# Reading a Mixed Surface: A Small Helical Binder Against RsfS

Some protein surfaces ask a binder for one kind of chemistry. This one asks for three at once. The target is the ribosomal silencing factor RsfS from Oleidesulfovibrio, a protein whose family is known for keeping the two ribosomal subunits apart. The site offers a greasy, aromatic patch on its helices, where leucines sit beside a tyrosine and a tryptophan. Next to it run strands that mix a tryptophan and a leucine with charged arginine, glutamate and aspartate. Around the edge are loops with a phenylalanine and exposed backbone. A binder has to bury the oily parts while still answering the charges and the backbone's hydrogen-bonding groups.

The binder is a 72-residue helical miniprotein. Everything below, from the structures to the verdicts on binding, comes from computation and not from the bench.

Target sequence: MVTKKEKKFSLADGHEKAQRLAALLNDKKARDLLVFDLRGISGFTDFMIVGTAGSVRQGQALADYMLDFCKQNNFEFLRVEGYQAGKWILLDMNDVVVNIFQPDSRELYNLEGLWADAPQVEAVRNRTGEE

Starting binder sequence: PSTLEKLDIIEEYFKKQPVLGSIAERVVRINKENIGSLTEEQLGKIEELVEAIEEGDEEKATIALLQLAALN

The predicted pose of the binder on its target:
Amino acid sequence: MVTKKEKKFSLADGHEKAQRLAALLNDKKARDLLVFDLRGISGFTDFMIVGTAGSVRQGQALADYMLDFCKQNNFEFLRVEGYQAGKWILLDMNDVVVNIFQPDSRELYNLEGLWADAPQVEAVRNRTGEE
Amino acid sequence: PSTLEKLDIIEEYFKKQPVLGSIAERVVRINKENIGSLTEEQLGKIEELVEAIEEGDEEKATIALLQLAALN
Repeated sequence: MVTKKEKKFSLADGHEKAQRLAALLNDKKARDLLVFDLRGISGFTDFMIVGTAGSVRQGQALADYMLDFCKQNNFEFLRVEGYQAGKWILLDMNDVVVNIFQPDSRELYNLEGLWADAPQVEAVRNRTGEE
Repeated sequence: PSTLEKLDIIEEYFKKQPVLGSIAERVVRINKENIGSLTEEQLGKIEELVEAIEEGDEEKATIALLQLAALN
């Protein structure tokens, strides 16, 4: 009899995942964090996180923290893109997509402008009125 | 080329890029699933994206893909 290894991962909804990932990024000093609720707005994911790293090494460290966090919590993790160059690191967690930018890349691609009308998810750093 | 062929071009292009392979795969899948109901704006963005790819304009292609993703 061949026994199947049962794959187990958290059944936490995307909203909870996005909040916890944003809190991790804030704790690890990512800057200018925004979390967009894309449900009913765009079909490619449910939540999108955008943040800024001050250096390539910090961006890579943020990605490493998020990967470890996904492992510890059994969150689905599909792939990471752009890790080596570090100008734009994309982490695909299926129902959550995280984008870590260097400042100039963030300005160039302007993801927050594309979804400016989307609801924002409250996170640890989500303080209204900040400059 | 047909809209389906344009979507294949887009997916193959981003498969080779350092970022957006994941997004392109999903965006292409959604647009193929809805091929009979794509709006003029969606069709125009698909055309713009293929033109940017043919021109070798990586930044324009990236921006166009993101804009297509935002059109649902």

In the starting model, the binder's loop and helix 2 cover the strands and the Phe44 loop of the target. Val19 and Leu20 rest on target Trp88, Glu25 pairs with Arg79, and Arg26 pairs with Asp92. Helix 4 covers the target's helices, with Leu66 lying among Trp88, Tyr109, Leu111 and Leu114. At the end of the chain, Asn72 reaches the loop at Ile41.

Each candidate below is compared with the running best, which changes only when a candidate improves on it.

## 1. Ser2Thr and Ile63Leu

Ser2Thr lies in the loop at the start of the binder, and Ile63Leu lies on helix 4. Predicted affinity falls, so the starting design remains the running best. Residue 2 has no steady contact with the target either before or after. Ile63 rests on target Tyr109, whereas Leu63 only grazes Tyr109 and Leu108, and nearby Leu66 loses its contact with Leu114. Leucine and isoleucine are equally oily but differ in shape, so a poorer fit against Tyr109 may contribute.

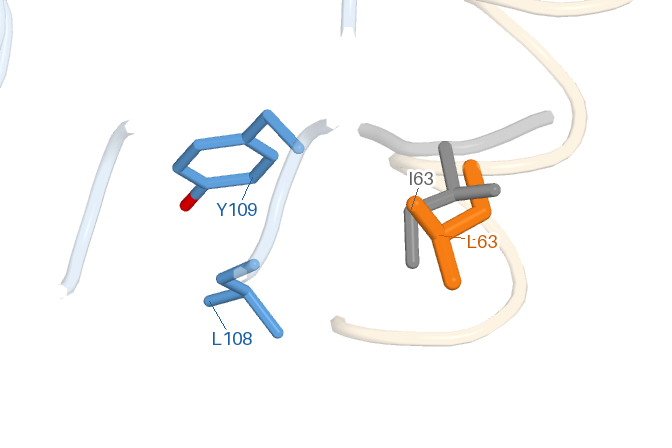
Ile63Leu beside target residues Leu108 and Tyr109, with the old side chain in gray, the new one in orange and the target's residues in blue. Dashes in these pictures mark polar contacts in a single prediction; a bond that most other predictions lack is treated as absent in the text.

## 2. Arg26Ile and Asn72Ser

Arg26Ile is on helix 2, and Asn72Ser is at the very end of the chain. Predicted affinity falls sharply, and the starting design stays in place. Arg26 had formed a salt bridge with target Asp92, hydrogen-bonded to the backbone of Phe44 and Asn94, and lain against both. Ile26 keeps only the contact with Phe44. Ser72 swaps the side chain's hydrogen bond to the Ile41 backbone for a backbone-to-backbone one with Gly43. Backbone hydrogen bonds from Pro18, Leu20 and Gly21 to the target also vanish. An uncharged isoleucine cannot answer Asp92, which probably hurts, though the share due to Asn72Ser is unknown.

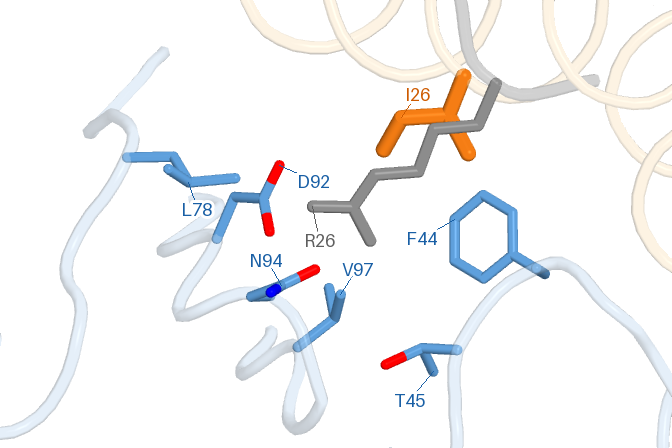
Arg26Ile beside target residues Phe44, Asp92 and Asn94.

## 3. Arg26Phe and Glu59Asn

Arg26Phe returns to the same helix 2 position, while Glu59Asn changes a helix 4 residue. Predicted affinity falls sharply again, and the running best is unchanged. Before the change, Arg26 makes its salt bridge and backbone hydrogen bonds, and Glu59 lies against target Leu108. Afterwards the model offers no placement reliable enough to read new contacts from. Phenylalanine could suit Phe44 but carries no charge for Asp92, a plausible part of the problem. The two mutations cannot be separated here.

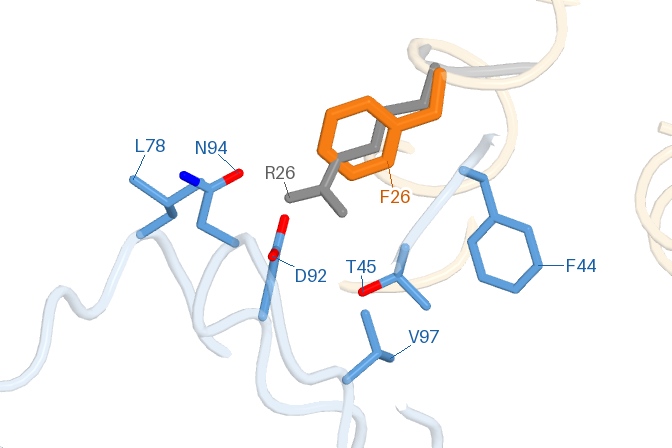
Arg26Phe, laid onto the earlier design's pose, beside target residues Phe44, Asp92 and Asn94.

## 4. Arg26Lys and Ile30Val

Both mutations are on helix 2: Arg26Lys keeps the positive charge, and Ile30Val trims an oily side chain that rests on target Gly43 and Phe44. Predicted affinity falls sharply, so the starting design is still the one to beat. Once more the modelled complex is too uncertain to show what replaces the old contacts. Valine is smaller than isoleucine and may cover Phe44 less well, but this candidate alone cannot say which mutation matters.

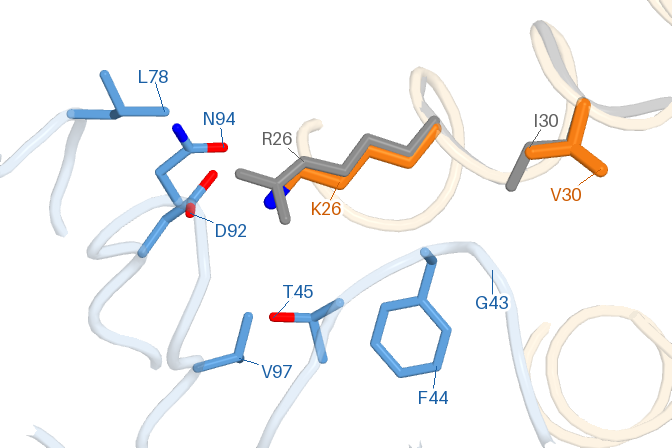
Arg26Lys and Ile30Val, laid onto the earlier design's pose, beside target residues Gly43, Phe44, Asp92 and Asn94.

## 5. Arg26Lys and Ile30Met

Arg26Lys appears again, this time with Ile30Met. Predicted affinity rises, and this candidate becomes the running best, carrying Lys26 and Met30 forward. Lys26 keeps the salt bridge with target Asp92 and the contact with Phe44, but gives up arginine's hydrogen bonds to the backbone of Phe44 and Asn94. Met30 still covers Gly43 and Phe44, while Ser22 loses a hydrogen bond to Arg79. The previous candidate differs only at residue 30, so beside Lys26 the model clearly prefers methionine to valine. Methionine's longer side chain may be the reason.

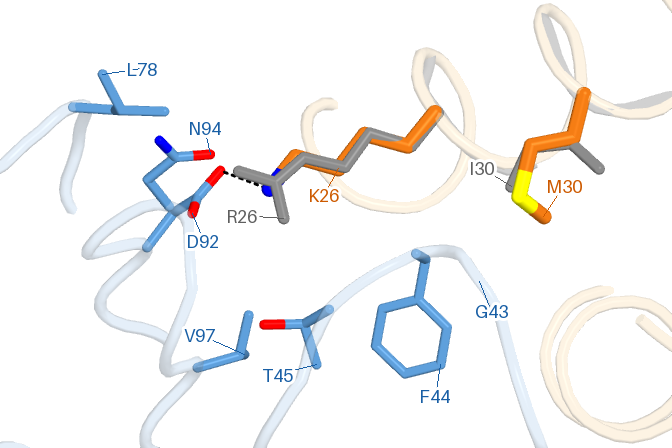
Arg26Lys and Ile30Met beside target residues Gly43, Phe44, Asp92 and Asn94.

## 6. Met30Ile and Gln67Glu

Met30Ile restores the original residue on helix 2, now next to Lys26, and Gln67Glu adds a negative charge on helix 4. Predicted affinity falls sharply, and the running best keeps Met30 and Gln67. The contacts do not explain this: Ile30 touches target Gly43 and Phe44 just as Met30 did, and residue 67 merely brushes Leu114 in both versions. Either mutation, or the pair, could be responsible.

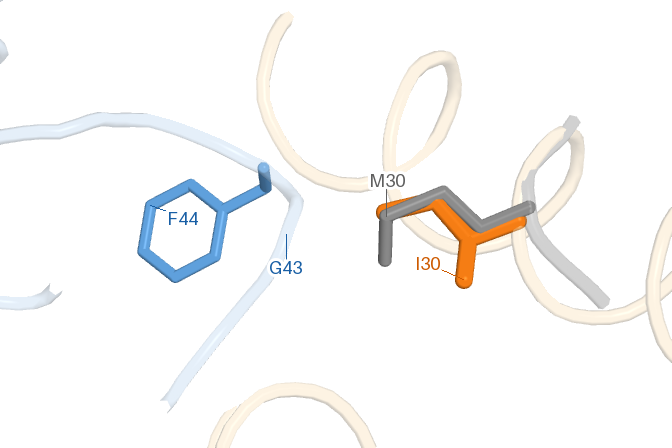
Met30Ile beside target residues Gly43 and Phe44.

## 7. Gly21Tyr and Asn72Leu

Gly21Tyr puts a large aromatic side chain at the start of helix 2, and Asn72Leu makes the chain's end oily. Predicted affinity falls sharply, so neither is carried forward. Tyr21 keeps the backbone hydrogen bond to target Glu81. Leu72 leaves the Ile41–Gly43 loop, which Asn72 touched lightly, and settles on Phe44. Elsewhere Ser22 gains a hydrogen bond to Arg79, but Glu25 loses its salt bridge with that same arginine, Leu66 loses Tyr109, and Ala69 loses Trp115. The bulk of tyrosine where glycine had no side chain may disturb the fit, though Asn72Leu could share the blame.

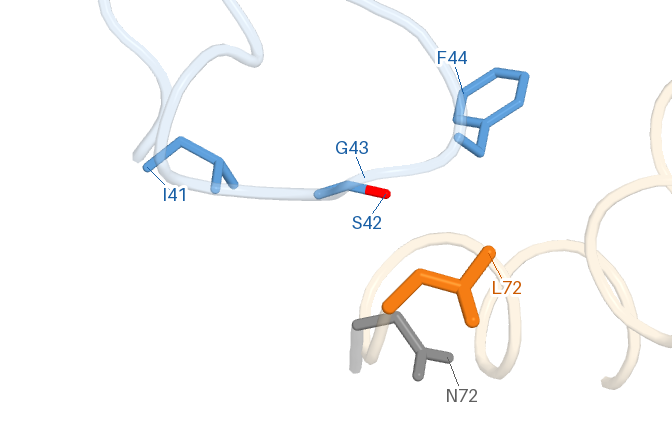
Asn72Leu beside target residues Ile41, Ser42, Gly43 and Phe44.

## 8. Leu20Gly and Leu49Val

Leu20Gly strips the side chain from a loop residue facing the target, and Leu49Val alters helix 3, away from the interface. Predicted affinity rises, and the running best now includes Gly20 and Val49. Leu20 had lain on target Trp88. Gly20 gives that up but keeps its backbone hydrogen bond to Glu81. Val19 gains contact with Glu81 and Ile23 with Trp88, while Leu66 loses Leu114 and Ala69 loses Phe44. Removing bulk may let the neighbours sit closer to the strands. Residue 49 has no steady target contact in either version, so any effect it has would be indirect, and it cannot be ruled out.

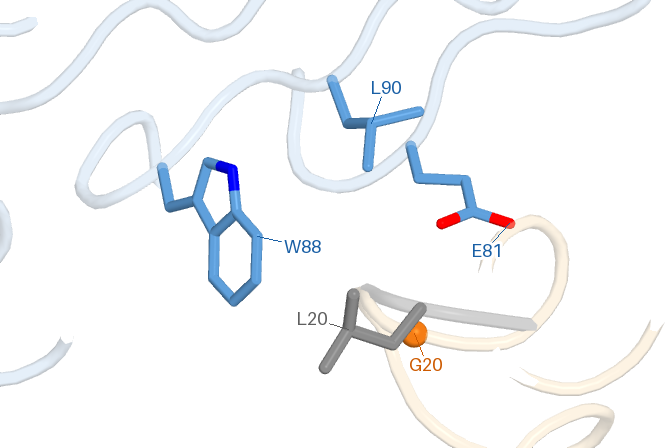
Leu20Gly beside target residues Glu81, Trp88 and Leu90.

## 9. Glu25Asp and Leu66Phe

Glu25Asp shortens an acidic side chain on helix 2, and Leu66Phe places an aromatic ring in the oily centre of helix 4. Predicted affinity holds about level, so the running best stays. Asp25 keeps the salt bridge with target Arg79, as its unchanged charge would suggest. Phe66 still covers Trp88 and Leu111 but loses Tyr109. Gln67 gains Leu114 and Ala69 gains Phe44, while Ile23 loses Trp88. Contacts are exchanged with little net effect.

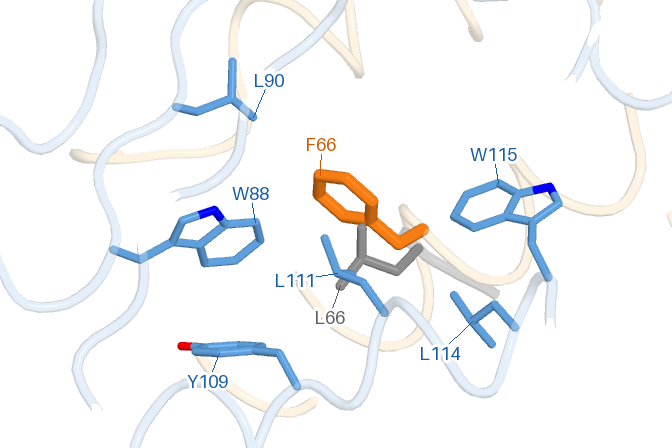
Leu66Phe beside target residues Trp88, Tyr109, Leu111 and Leu114.

## 10. Met30Leu and Leu66Lys

Met30Leu swaps one oily residue for another on helix 2, and Leu66Lys brings a positive charge to helix 4. Predicted affinity falls sharply, and Met30 and Leu66 remain. In the running best, Met30 covers target Gly43 and Phe44, and Leu66 covers Trp88, Tyr109 and Leu111. The new complex is not modelled firmly enough to trace their replacements. A charged lysine is a poor match for that oily pocket, a likely factor, but Met30Leu is not cleared.

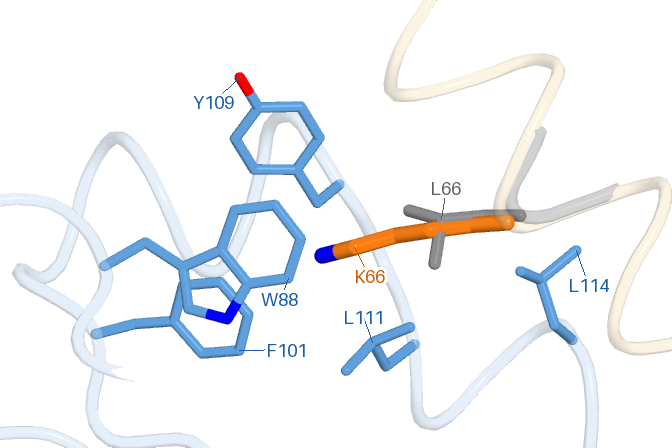
Leu66Lys beside target residues Trp88, Tyr109, Leu111 and Leu114.

## 11. Ala70Val and Asn72His

Ala70Val enlarges a small oily residue late in helix 4, and Asn72His changes the polar end of the chain. Predicted affinity stays roughly where it was, and the running best is kept. Val70 adds target Leu114 to Ala70's contact with Trp115. His72 keeps a hydrogen bond to the Ile41 backbone but loses the one to Gly43, and it rests on Ile41 instead of Ser42. Lys26 gains a hydrogen bond to the Asn94 backbone, Leu66 regains Leu114, and Ala69 regains Phe44. Why these extra contacts bring no predicted gain is not evident from the model.

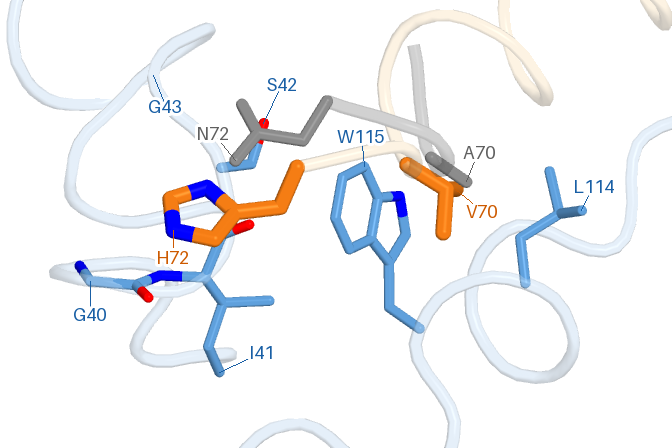
Ala70Val and Asn72His beside target residues Ile41, Ser42, Gly43, Leu114 and Trp115.

## 12. Pro18Leu and Asn72Asp

Pro18Leu is in the loop before helix 2, and Asn72Asp gives the chain's end a negative side chain. Predicted affinity is essentially unchanged, and the running best stands. Leu18 keeps the backbone-to-backbone hydrogen bond with target Gly82, which does not depend on side-chain chemistry. Asp72 still touches Ser42 but loses the hydrogen bonds to the backbone of Ile41 and Gly43. Those bonds may therefore be worth little in the model, unless Pro18Leu offsets their loss.

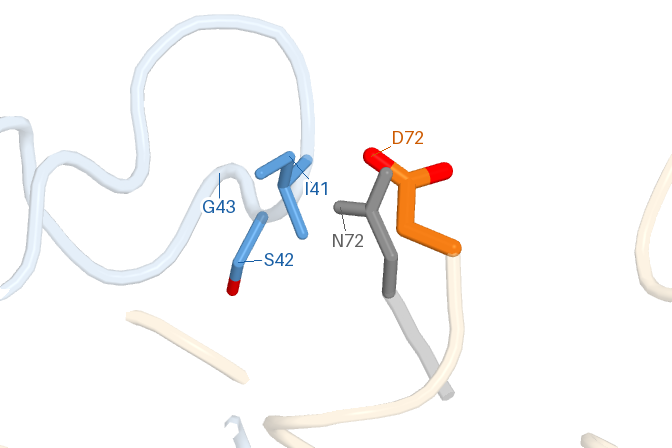
Asn72Asp beside target residues Ile41, Ser42 and Gly43.

## 13. Pro18Lys and Ala69Leu

Pro18Lys puts a charged residue in the same loop, and Ala69Leu enlarges an oily one on helix 4. Predicted affinity barely moves, so both original residues stay. Lys18 again preserves the backbone pairing with target Gly82. Leu69 reaches Phe44 as well as Trp115, but neighbouring Ala70 loses Trp115. The larger side chain may simply take over a surface its neighbour was already covering.

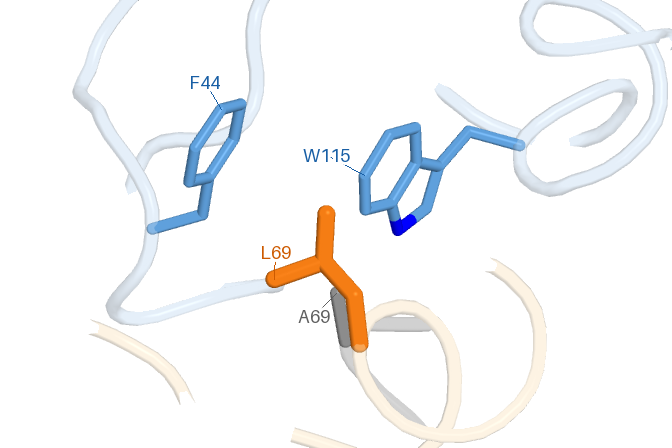
Ala69Leu beside target residues Phe44 and Trp115.

## 14. Lys26Glu and Ala70Leu

Lys26Glu reverses the charge on helix 2, and Ala70Leu adds oily bulk on helix 4. Predicted affinity remains about even, and the running best is retained. Glu26 loses the salt bridge with target Asp92, yet still touches Phe44 and now meets Lys4, whose opposite charge may compensate. Leu70 covers Leu114 as well as Trp115, and Leu66 regains Leu114. Gains on helix 4 could be masking a cost at residue 26.

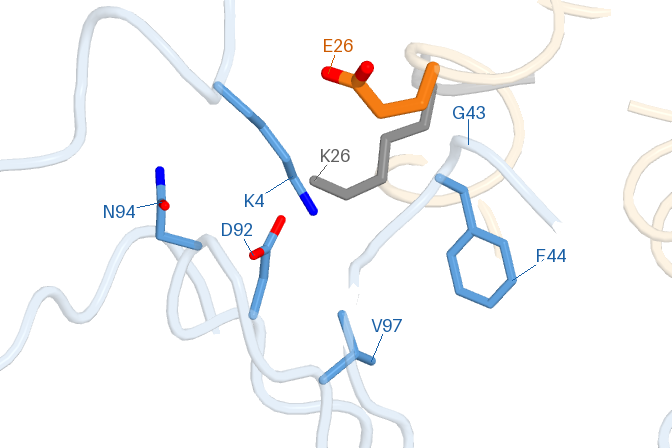
Lys26Glu beside target residues Lys4, Phe44 and Asp92.

## 15. Val19Arg and Glu25Lys

Val19Arg replaces an oily loop residue with a charged one, and Glu25Lys reverses a charge on helix 2. Predicted affinity falls sharply, leaving the running best untouched. Val19 had rested on target Glu81, Trp88 and Leu90. Arg19 keeps only Trp88, adding a hydrogen bond to its backbone. Lys25 loses the salt bridge with Arg79 and finds no steady partner. Two positive charges repel, so Glu25Lys is a reasonable suspect, but Val19Arg also sheds oily contact.

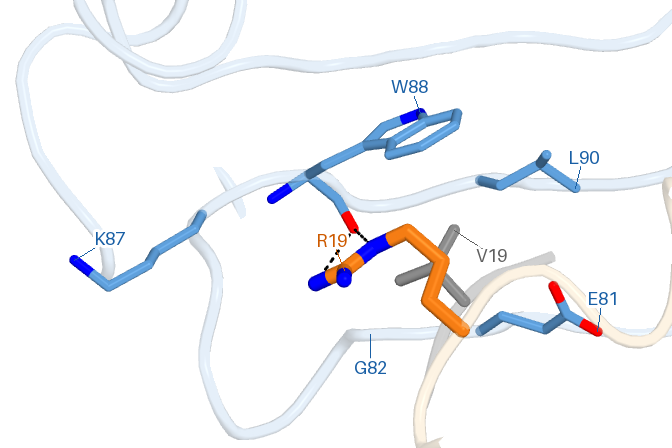
Val19Arg beside target residues Glu81, Trp88 and Leu90.

## 16. Glu59Leu and Asn72Gln

Glu59Leu makes a helix 4 residue oily, and Asn72Gln lengthens the polar side chain at the chain's end. Predicted affinity is about the same, and neither mutation is adopted. Leu59 touches target Tyr109 as well as Leu108, but Ile63 loses Tyr109. Gln72 keeps the hydrogen bond to the Ile41 backbone, loses the one to Gly43, and rests on Ile41 instead of Ser42. The new oily contact at residue 59 seems largely offset by the one lost at residue 63.

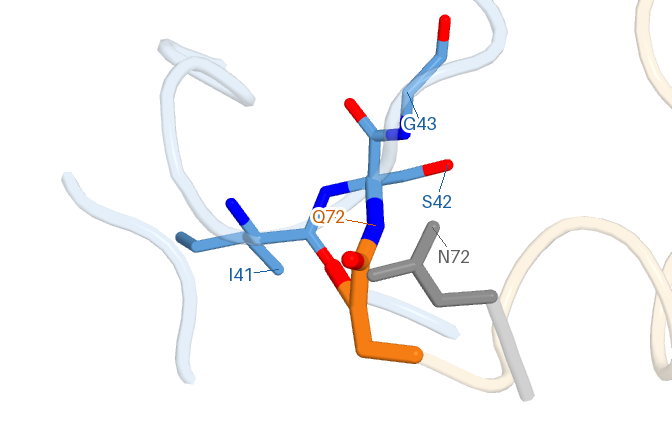
Asn72Gln beside target residues Ile41, Ser42 and Gly43.

## The overall best

The best design by prediction is the running best set by Leu20Gly and Leu49Val. It differs from the start at four positions: Gly20, Lys26, Met30 and Val49.

Final binder sequence: PSTLEKLDIIEEYFKKQPVGGSIAEKVVRMNKENIGSLTEEQLGKIEEVVEAIEEGDEEKATIALLQLAALN

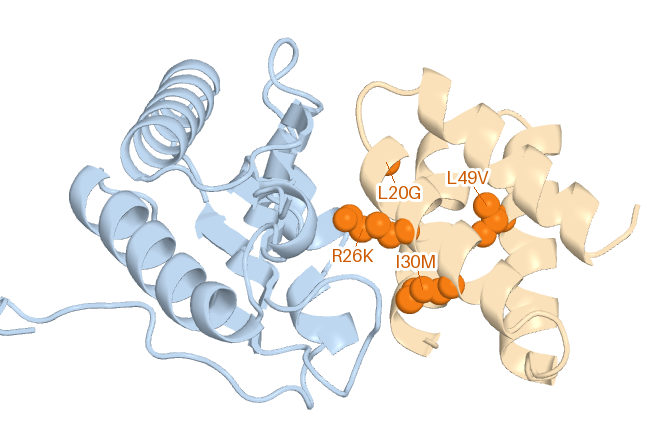
The whole final complex, with the target in pale blue, the binder in pale orange and the side chains that differ from the start shown as orange spheres.

## What this target wants from a binder

Along the target's strands, the predictions favor a slim loop that pairs through its backbone. Residues 18, 20 and 21 all hydrogen-bond this way. Position 18 accepts proline, leucine or lysine in the combinations tried, and glycine at 20 accompanies a predicted gain, though Leu49Val came with it. Glycine is the safer choice at 21, since tyrosine there was part of a sharp predicted loss. Val19 supplies oily contact beside Trp88, and arginine is a doubtful substitute.

On helix 2, an acidic residue at 25 suits target Arg79: aspartate keeps the pairing, while lysine loses it in a candidate that fares much worse. Position 26 appears to want a side chain that can reach a charged partner. Lysine pairs with Asp92, and glutamate may manage through Lys4, whereas isoleucine and phenylalanine both appear in sharp predicted losses. At 30, methionine is favored over valine beside Lys26. Isoleucine and leucine look risky there too, but each was tried with a second mutation.

Helix 4 needs an oily face. Leucine or phenylalanine serves at 66, and lysine is best avoided. Isoleucine looks preferable to leucine at 63. Positions 69 and 70 tolerate larger oily residues without a predicted gain, and leucine is tolerated at 59. At 72, polar residues such as asparagine, aspartate, histidine and glutamine are all compatible with similar predicted affinity. Leucine and serine there appear only in much weaker candidates, each beside another suspect mutation.

The broader lesson is that more contact does not reliably mean tighter predicted binding here. The predictions favor oily side chains over the target's aromatic patch, charges matched to its strands, and little bulk where the backbone does the work.